# Shaping a nanobody against the FKBP-type domain of trigger factor

A lone histidine sits on a loop of the FKBP-type PPIase domain of *Ehrlichia chaffeensis* trigger factor, near a cluster of aromatic side chains. This surface was the target for a 122-residue nanobody. All structures and binding effects described here were computed, not measured.

Target sequence: SDKLVIDYQNKIKGKILRGGSAKDFVLVLGKGVALREFEDQLIGMKVGESKTFPLTFPNDYGMVHLAGKTTDMSVTVKSVYVMKGM

Starting nanobody: QVQLQESGGGLVQAGGSLRLSCAAAGRTDIIYEMGWFRQAPGKEREFVGTMDADEGDTYYADSVKGRFIISRDNAKNTVYLQMNSLKPEDTAVYYCAAGFPFGNSGNLYAYWGQGTQVTVSS

The predicted pose of the binder on its target:
Amino acid sequence: SDKLVIDYQNKIKGKILRGGSAKDFVLVLGKGVALREFEDQLIGMKVGESKTFPLTFPNDYGMVHLAGKTTDMSVTVKSVYVMKGM
Amino acid sequence: QVQLQESGGGLVQAGGSLRLSCAAAGRTDIIYEMGWFRQAPGKEREFVGTMDADEGDTYYADSVKGRFIISRDNAKNTVYLQMNSLKPEDTAVYYCAAGFPFGNSGNLYAYWGQGTQVTVSS
């Protein structure tokens, strides 16, 4: 599984969510840590690449104020760690 | 990436009160929501209550509603659990937990404290 170091900014209606702006966040893809839709958007991104995409939360999401909402997620990939030559 | 430290547990007589604290340290910039859970001997861990980071809305398990109050001090990255009218059934290890605003539905709380014991004697 790829290990990514990312910066991100997550907004609803132009307002950054609490916990929605971070630098150097470490994420290992494929471990079920983040929403699958979020992880899927990061597959194949290169170091230095930035991407902005809608992130829609399931209607039954357990954090009530995010359930059913769509946020604007911006991500910049700072580092990618991949298994090579093994 | 986030460390959580509970405090304030102890022994109290039925009908009494305790206030638990949970201080967050480390990557507190990623925390959206913090909440309280508990585990009594021989039982599964159960939800106690949570506070929404943006609106401050609270949600409580039925067994504690009206007796427990969650509050927050954003300057200290600390949440509190005020426990009133305590019953022997409230005896448990109380855990603080934290989640970020894109966590998987099946694992909303990625970070957990070590727990603090609350014992309510009759």

Numbering runs sequentially along each chain, without an antibody scheme. At the start, the binder's CDR3 placed Phe102 among target Tyr8, Phe25, Ala34, Phe38 and Met73. CDR2 met target Arg18 and that histidine, His65, while CDR1 lay against target Phe25, Met63 and Leu66. Every replacement was made in the binder, and each variant was built on and compared with the current lead.

## Alanine 53 to serine, aspartate 57 to serine

This CDR2 pair ranked better than the start and became the current lead. Ser53 still rested against target Arg18. Ser57 gave up the aspartate's hydrogen bond to target His65, and binder Asp52 formed one instead. Either replacement could have produced the gain.

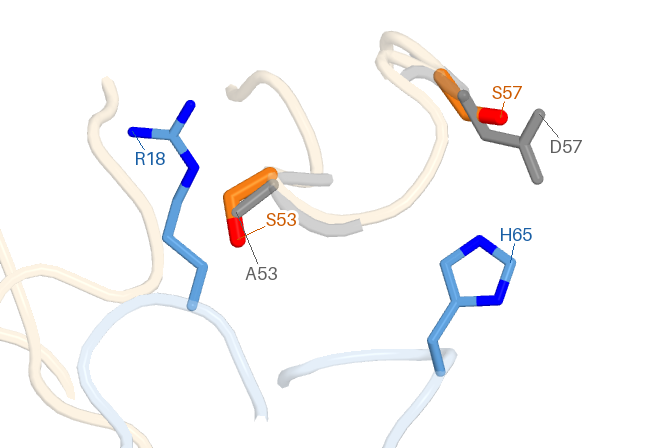
Serines 53 and 57 near target Arg18 and His65, with old side chains gray, new ones orange and target residues blue. In every panel, a dashed line is a polar contact in that particular model; only those that persist from model to model count as bonds in the text.

## Phenylalanine 100 to leucine, phenylalanine 102 to tyrosine

Predicted affinity decreased sharply. These CDR3 rings had both packed against target Phe25, but the variant could not be placed reliably, so its contacts were unknown. A hydroxyl in a greasy pocket or a lost ring might have been responsible.

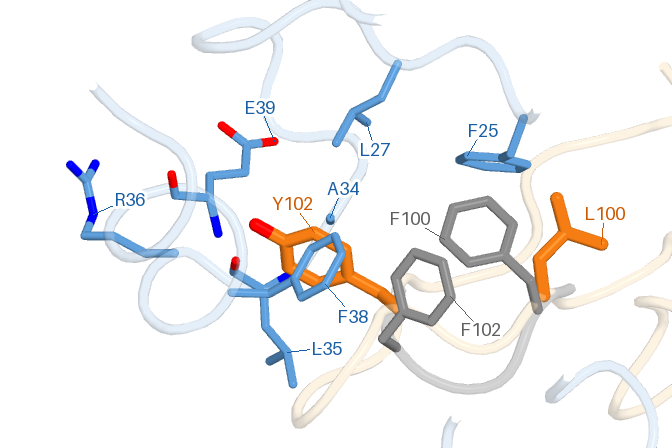
Leu100 and Tyr102 laid onto the earlier pose, near target Phe25, Leu35 and Phe38.

## Phenylalanine 102 to tryptophan

Computed binding stayed about level, and phenylalanine was kept. Tryptophan preserved the pocket contacts, reached target Val33 and hydrogen-bonded to target Tyr8. The pocket apparently accepted a larger ring without rewarding it.

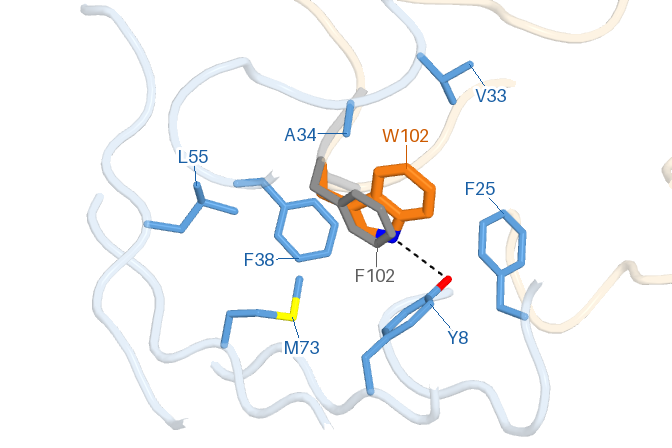
Trp102 among target Tyr8, Phe25, Val33 and Phe38.

## Aspartate 52 to asparagine, phenylalanine 102 to glycine, glycine 103 to serine

The variant ranked worse. Gly102 kept the backbone hydrogen bond to target Leu35 but had no side chain to fill the pocket. Asn52 lost the hydrogen bond to target His65, while Ser103 retained the one to target Tyr61. The empty pocket was a plausible cause, though not isolated.

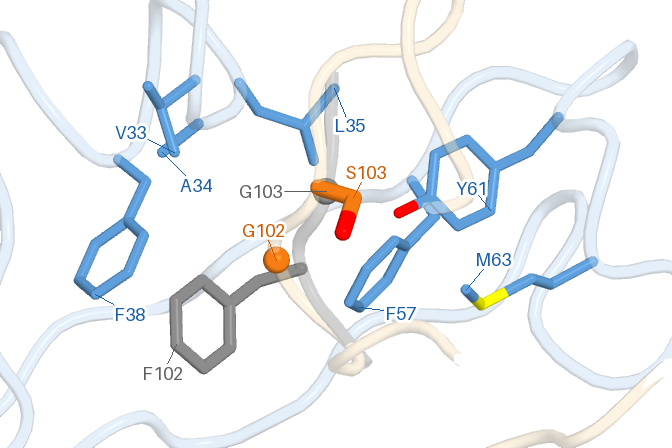
Gly102 and Ser103 near target Leu35, Phe38 and Tyr61.

## Tyrosine 32 to phenylalanine, leucine 108 to proline

Predicted affinity increased, and both replacements entered the current lead. In CDR1, Phe32 traded target Arg18 and Met63 for Leu17 and Gly19 while keeping Leu66, a largely nonpolar setting suited to a ring without a hydroxyl. Pro108 covered target Tyr61, Gly62 and Met63 as leucine had, perhaps stiffening CDR3. Binder Arg72 also no longer sat close to the like charge of target Arg18.

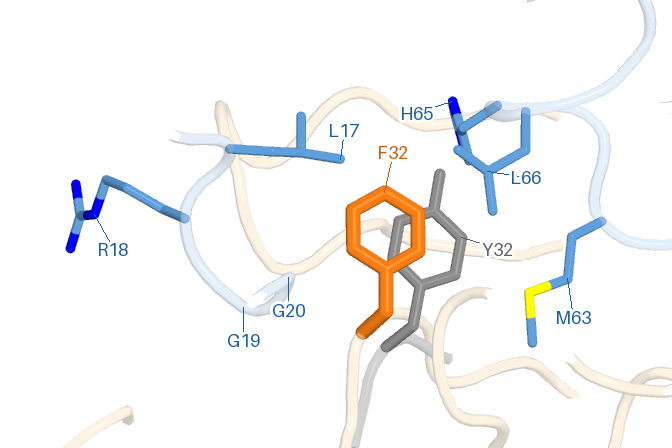
Phe32 near target Leu17, Gly19 and Leu66.

## Phenylalanine 102 to leucine

On its own, this replacement sent computed binding far down. Leucine still touched target Tyr8, Phe38 and Met73 but lost Phe25 and Ala34. Hydrophobicity alone seemed insufficient where a broad, flat ring had spanned the pocket. The contacts did not explain why the glycine-containing variant had suffered less.

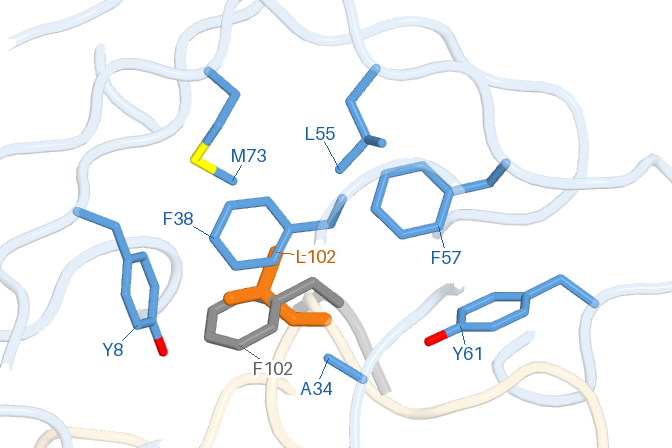
Leu102 among target Tyr8, Phe38 and Met73.

## Aspartate 52 to threonine, aspartate 54 to asparagine, serine 57 to threonine

These CDR2 replacements ranked worse. Asn54 lost its hydrogen bonds to the backbone of target Arg18 and its contact with Leu17. Both threonines leaned on target His65, but the backbone hydrogen bond from position 57 disappeared. The loop seemed to keep its proximity while losing polar anchors.

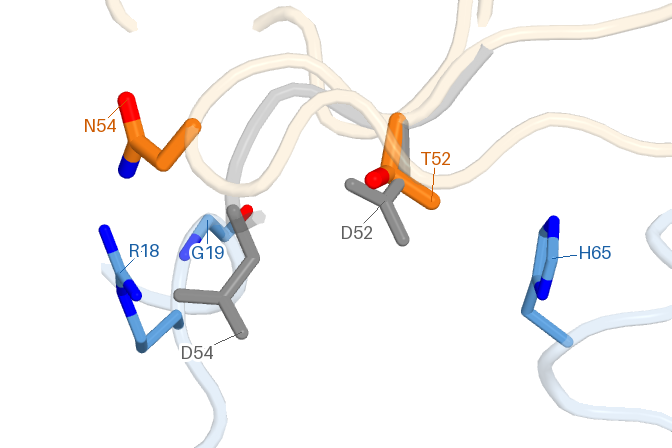
Asn54 and Thr52 near target Arg18 and His65, with the old binder laid onto the new pose.

## Phenylalanine 102 to leucine, serine 105 to arginine

Predicted affinity decreased steeply. Leu102 again fell short of target Phe25 and Ala34. Arg105 packed against target Pro58, which serine had only grazed. Leucine alone had caused a similar drop, so this said little about arginine.

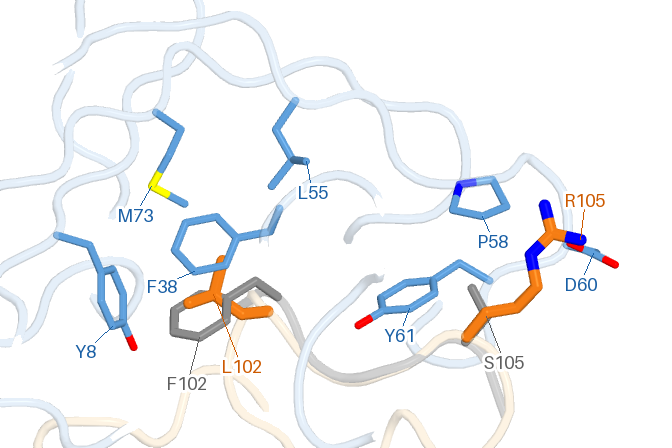
Leu102 and Arg105 with target Tyr8, Phe38, Pro58 and Asp60.

## Serine 105 to threonine

The ranking was essentially unchanged, and serine stayed. The added methyl group turned glancing contacts with target Pro58 and Tyr61 into packing, but that small extra surface brought no clear predicted benefit.

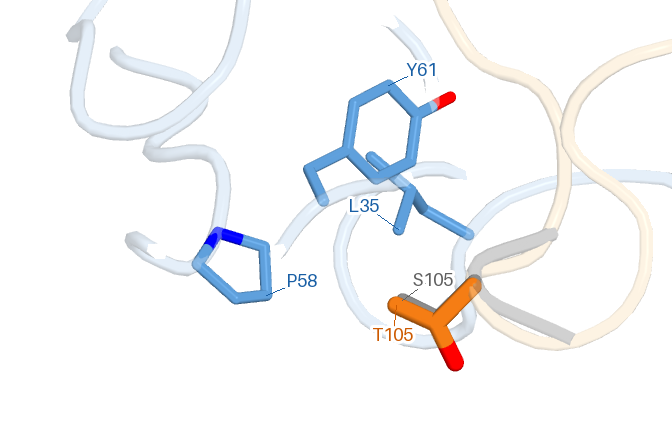
Thr105 beside target Leu35, Pro58 and Tyr61.

## Glutamate 33 to alanine

Computed binding went up, making this the current lead. Glutamate in CDR1 had lain against target Met63 and His65. Alanine kept only Met63, while binder Phe32 and Thr50 gained contact with His65. Trimming the side chain may have spared the cost of burying a charge and made room for its neighbours.

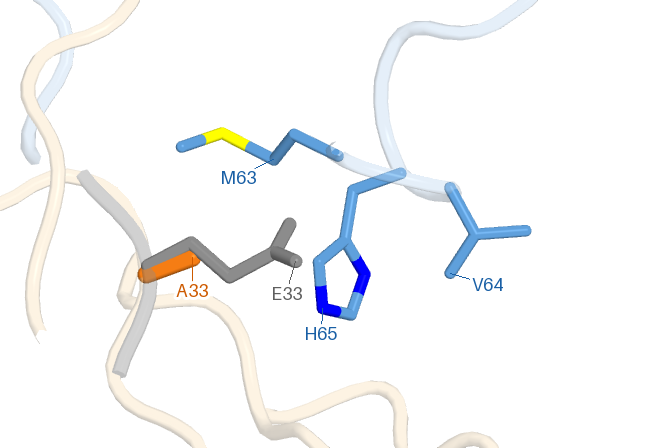
Ala33 near target Met63, Val64 and His65.

## Phenylalanine 102 to leucine, alanine 110 to glutamine

This variant ranked far worse. Position 110 in CDR3 had no lasting contact with the target before or after. Leu102 showed the same incomplete pocket packing as earlier, which probably accounted for the loss.

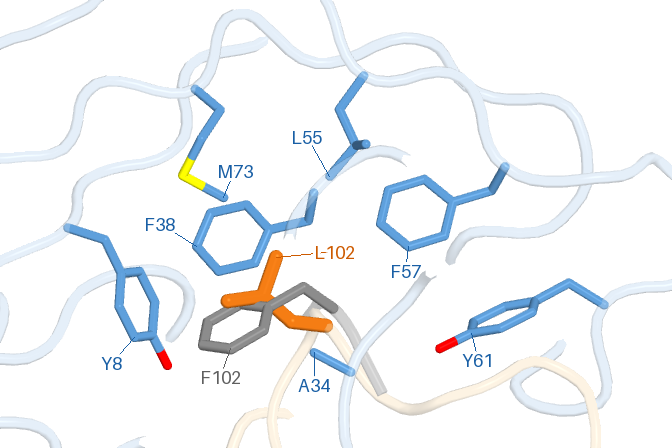
Leu102 with target Tyr8, Ala34, Phe38 and Met73.

## Aspartate 52 to serine, serine 105 to arginine, glycine 106 to arginine

Predicted affinity increased, and all three were carried forward. Arg105 now formed a salt bridge with target Asp60, packed on Pro58 and made a backbone hydrogen bond with Gly62. Arg106 only brushed target Gly62. Ser52 lost the side-chain hydrogen bond to target His65 but kept the backbone one. The charge pairing offered an attractive explanation, although its share was not separated from the rest.

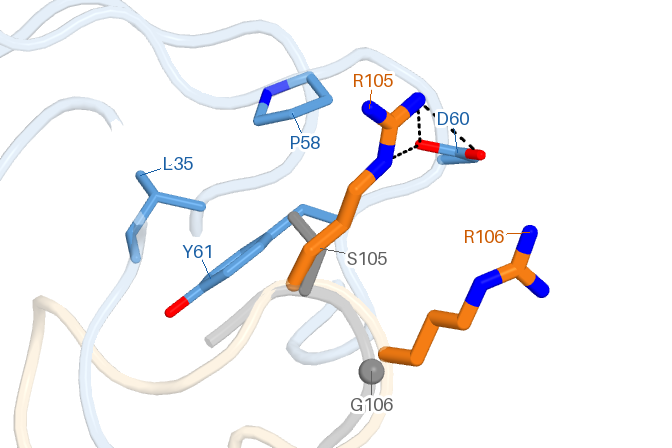
Arg105 and Arg106 near target Pro58, Asp60 and Tyr61.

## Alanine 33 to phenylalanine, methionine 51 to glutamine, serine 57 to glutamine

Computed binding went down a long way. Phe33 extended beyond target Met63 to His65 and Leu66, Gln57 gained a backbone hydrogen bond to His65, and position 51 remained marginal. However, binder Thr50 lost its hydrogen bond to His65. Crowding around the histidine may have outweighed the added contacts.

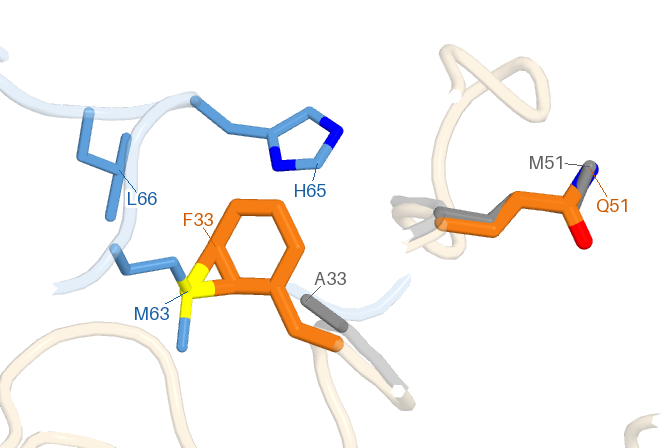
Phe33 and Gln51 near target Met63, His65 and Leu66.

## Serine 52 to threonine

With just a methyl group added, the variant ranked far worse. Thr52 still touched target His65, but both its backbone hydrogen bond and the bond from binder Thr50 to that residue vanished. Branching close to the backbone probably disturbed a tight arrangement, consistent with the earlier Thr52 variant.

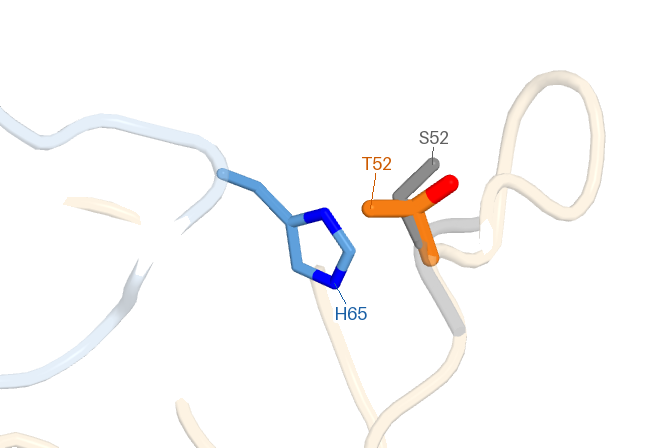
Thr52 beside target His65.

## Alanine 33 to aspartate, phenylalanine 100 to threonine

Predicted affinity decreased. Asp33 put a charge back against target Met63, and binder Thr50 and Ser52 lost their hydrogen bonds to target His65. Thr100 kept target Phe25 but no longer reached Val33. Either the returning acid or the missing ring could have been costly.

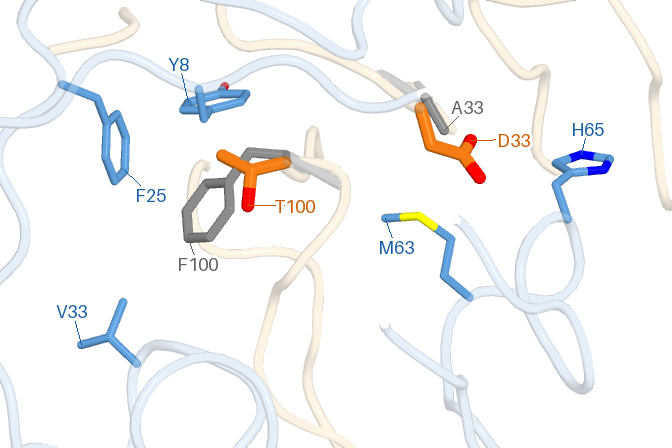
Thr100 and Asp33 with target Phe25, Val33, Met63 and His65.

## Arginine 27 to lysine, serine 52 to arginine, asparagine 104 to glycine

Computed binding went down. In CDR1, Lys27 bonded to the backbone of target Lys23 but not Asp24, whereas arginine's branched tip had reached both. Gly104 lacked asparagine's hydrogen bond to target Gly32, and neighbouring CDR3 backbone bonds were lost too. Arg52 preserved serine's contacts with target His65, so the visible losses lay elsewhere.

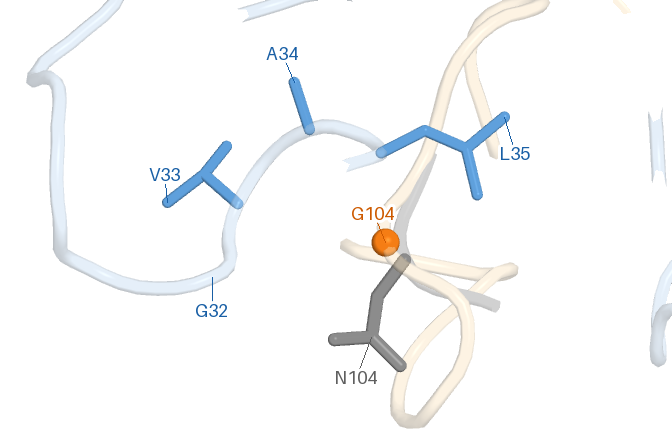
Gly104 beside target Gly32, Val33, Ala34 and Leu35.

## Arginine 27 to tryptophan, phenylalanine 32 to tryptophan, phenylalanine 100 to asparagine

The combination ranked far worse. Trp27 made no stable target contact, forfeiting arginine's hydrogen bonds. Asn100 left target Phe25 and scarcely met Val33. Trp32 spread further, reaching target Asn10, Gly20 and Thr71, but whatever it added did not offset the losses, which included hydrogen bonds to target His65.

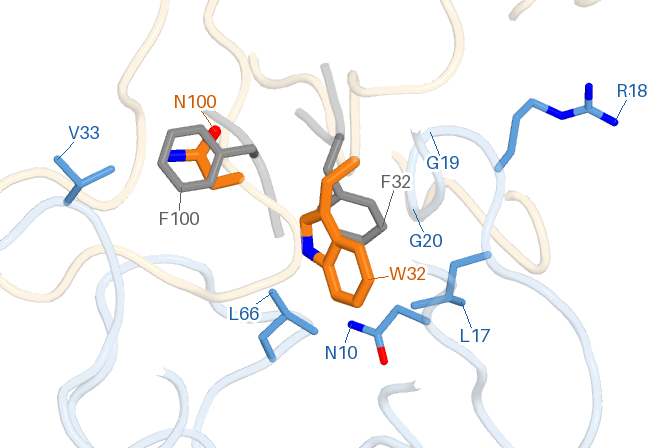
Trp32 and Asn100 near target Asn10, Leu17, Val33 and Leu66.

## Serine 53 to tryptophan, glycine 103 to isoleucine

Predicted affinity decreased greatly. Trp53 packed against target Arg18, which serine had by then only skimmed. Ile103 touched target Phe25 but lost glycine's backbone hydrogen bonds to Leu35 and Tyr61. Since serine at 103 had preserved the Tyr61 bond, isoleucine's branched bulk may have distorted the loop.

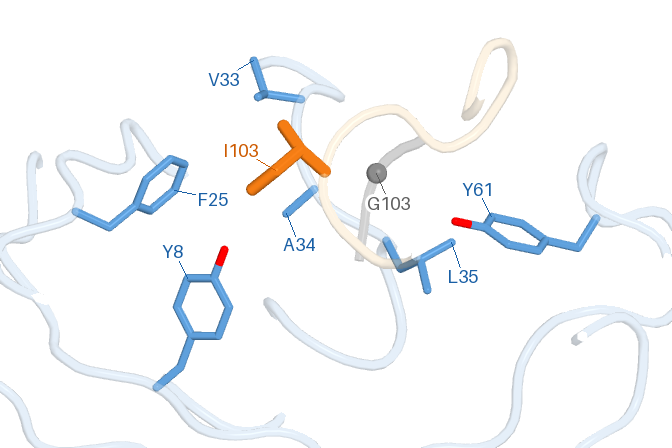
Ile103 near target Phe25, Leu35 and Tyr61.

## What this target wants from a binder

The best design was the variant that introduced Ser52, Arg105 and Arg106, and it also carried Phe32, Ala33, Ser53, Ser57 and Pro108. It ranked far better than the start, with a confidently predicted interface.

Final nanobody: QVQLQESGGGLVQAGGSLRLSCAAAGRTDIIFAMGWFRQAPGKEREFVGTMSSDEGSTYYADSVKGRFIISRDNAKNTVYLQMNSLKPEDTAVYYCAAGFPFGNRRNPYAYWGQGTQVTVSS

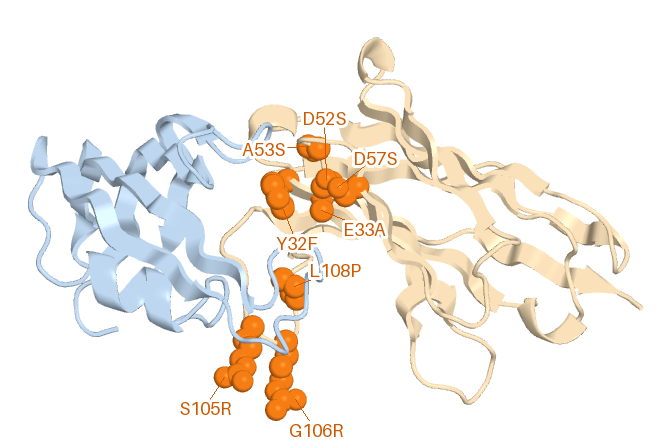
The final complex, with the target pale blue, the binder pale orange and side chains that differ from the start as orange spheres.

The predictions favored an aromatic ring at binder position 102, in the pocket formed by target Tyr8, Phe25, Phe38 and Met73. Phenylalanine and tryptophan served about equally, whereas leucine was heavily penalized. Around target His65, they favored small residues, with alanine at binder position 33 and serine at 52, alongside a hydrogen bond from Thr50.

Other preferences rested on combined replacements and were less certain. The better-ranked designs kept binder Phe100 against target Phe25 and Val33, and used binder Arg27, Gly103 and Asn104 for hydrogen bonds involving the backbone. They gained Phe32 beside target Leu17 and Leu66, Pro108 over target Tyr61 and Met63, and Arg105 opposite target Asp60.

The predictions argued against losing the ring at 102 or placing threonine at 52, and more tentatively against acidic or large residues at 33 and bulk at 103. Extra packing did not raise predicted affinity when it came with the loss of hydrogen bonds to target His65 or Leu35.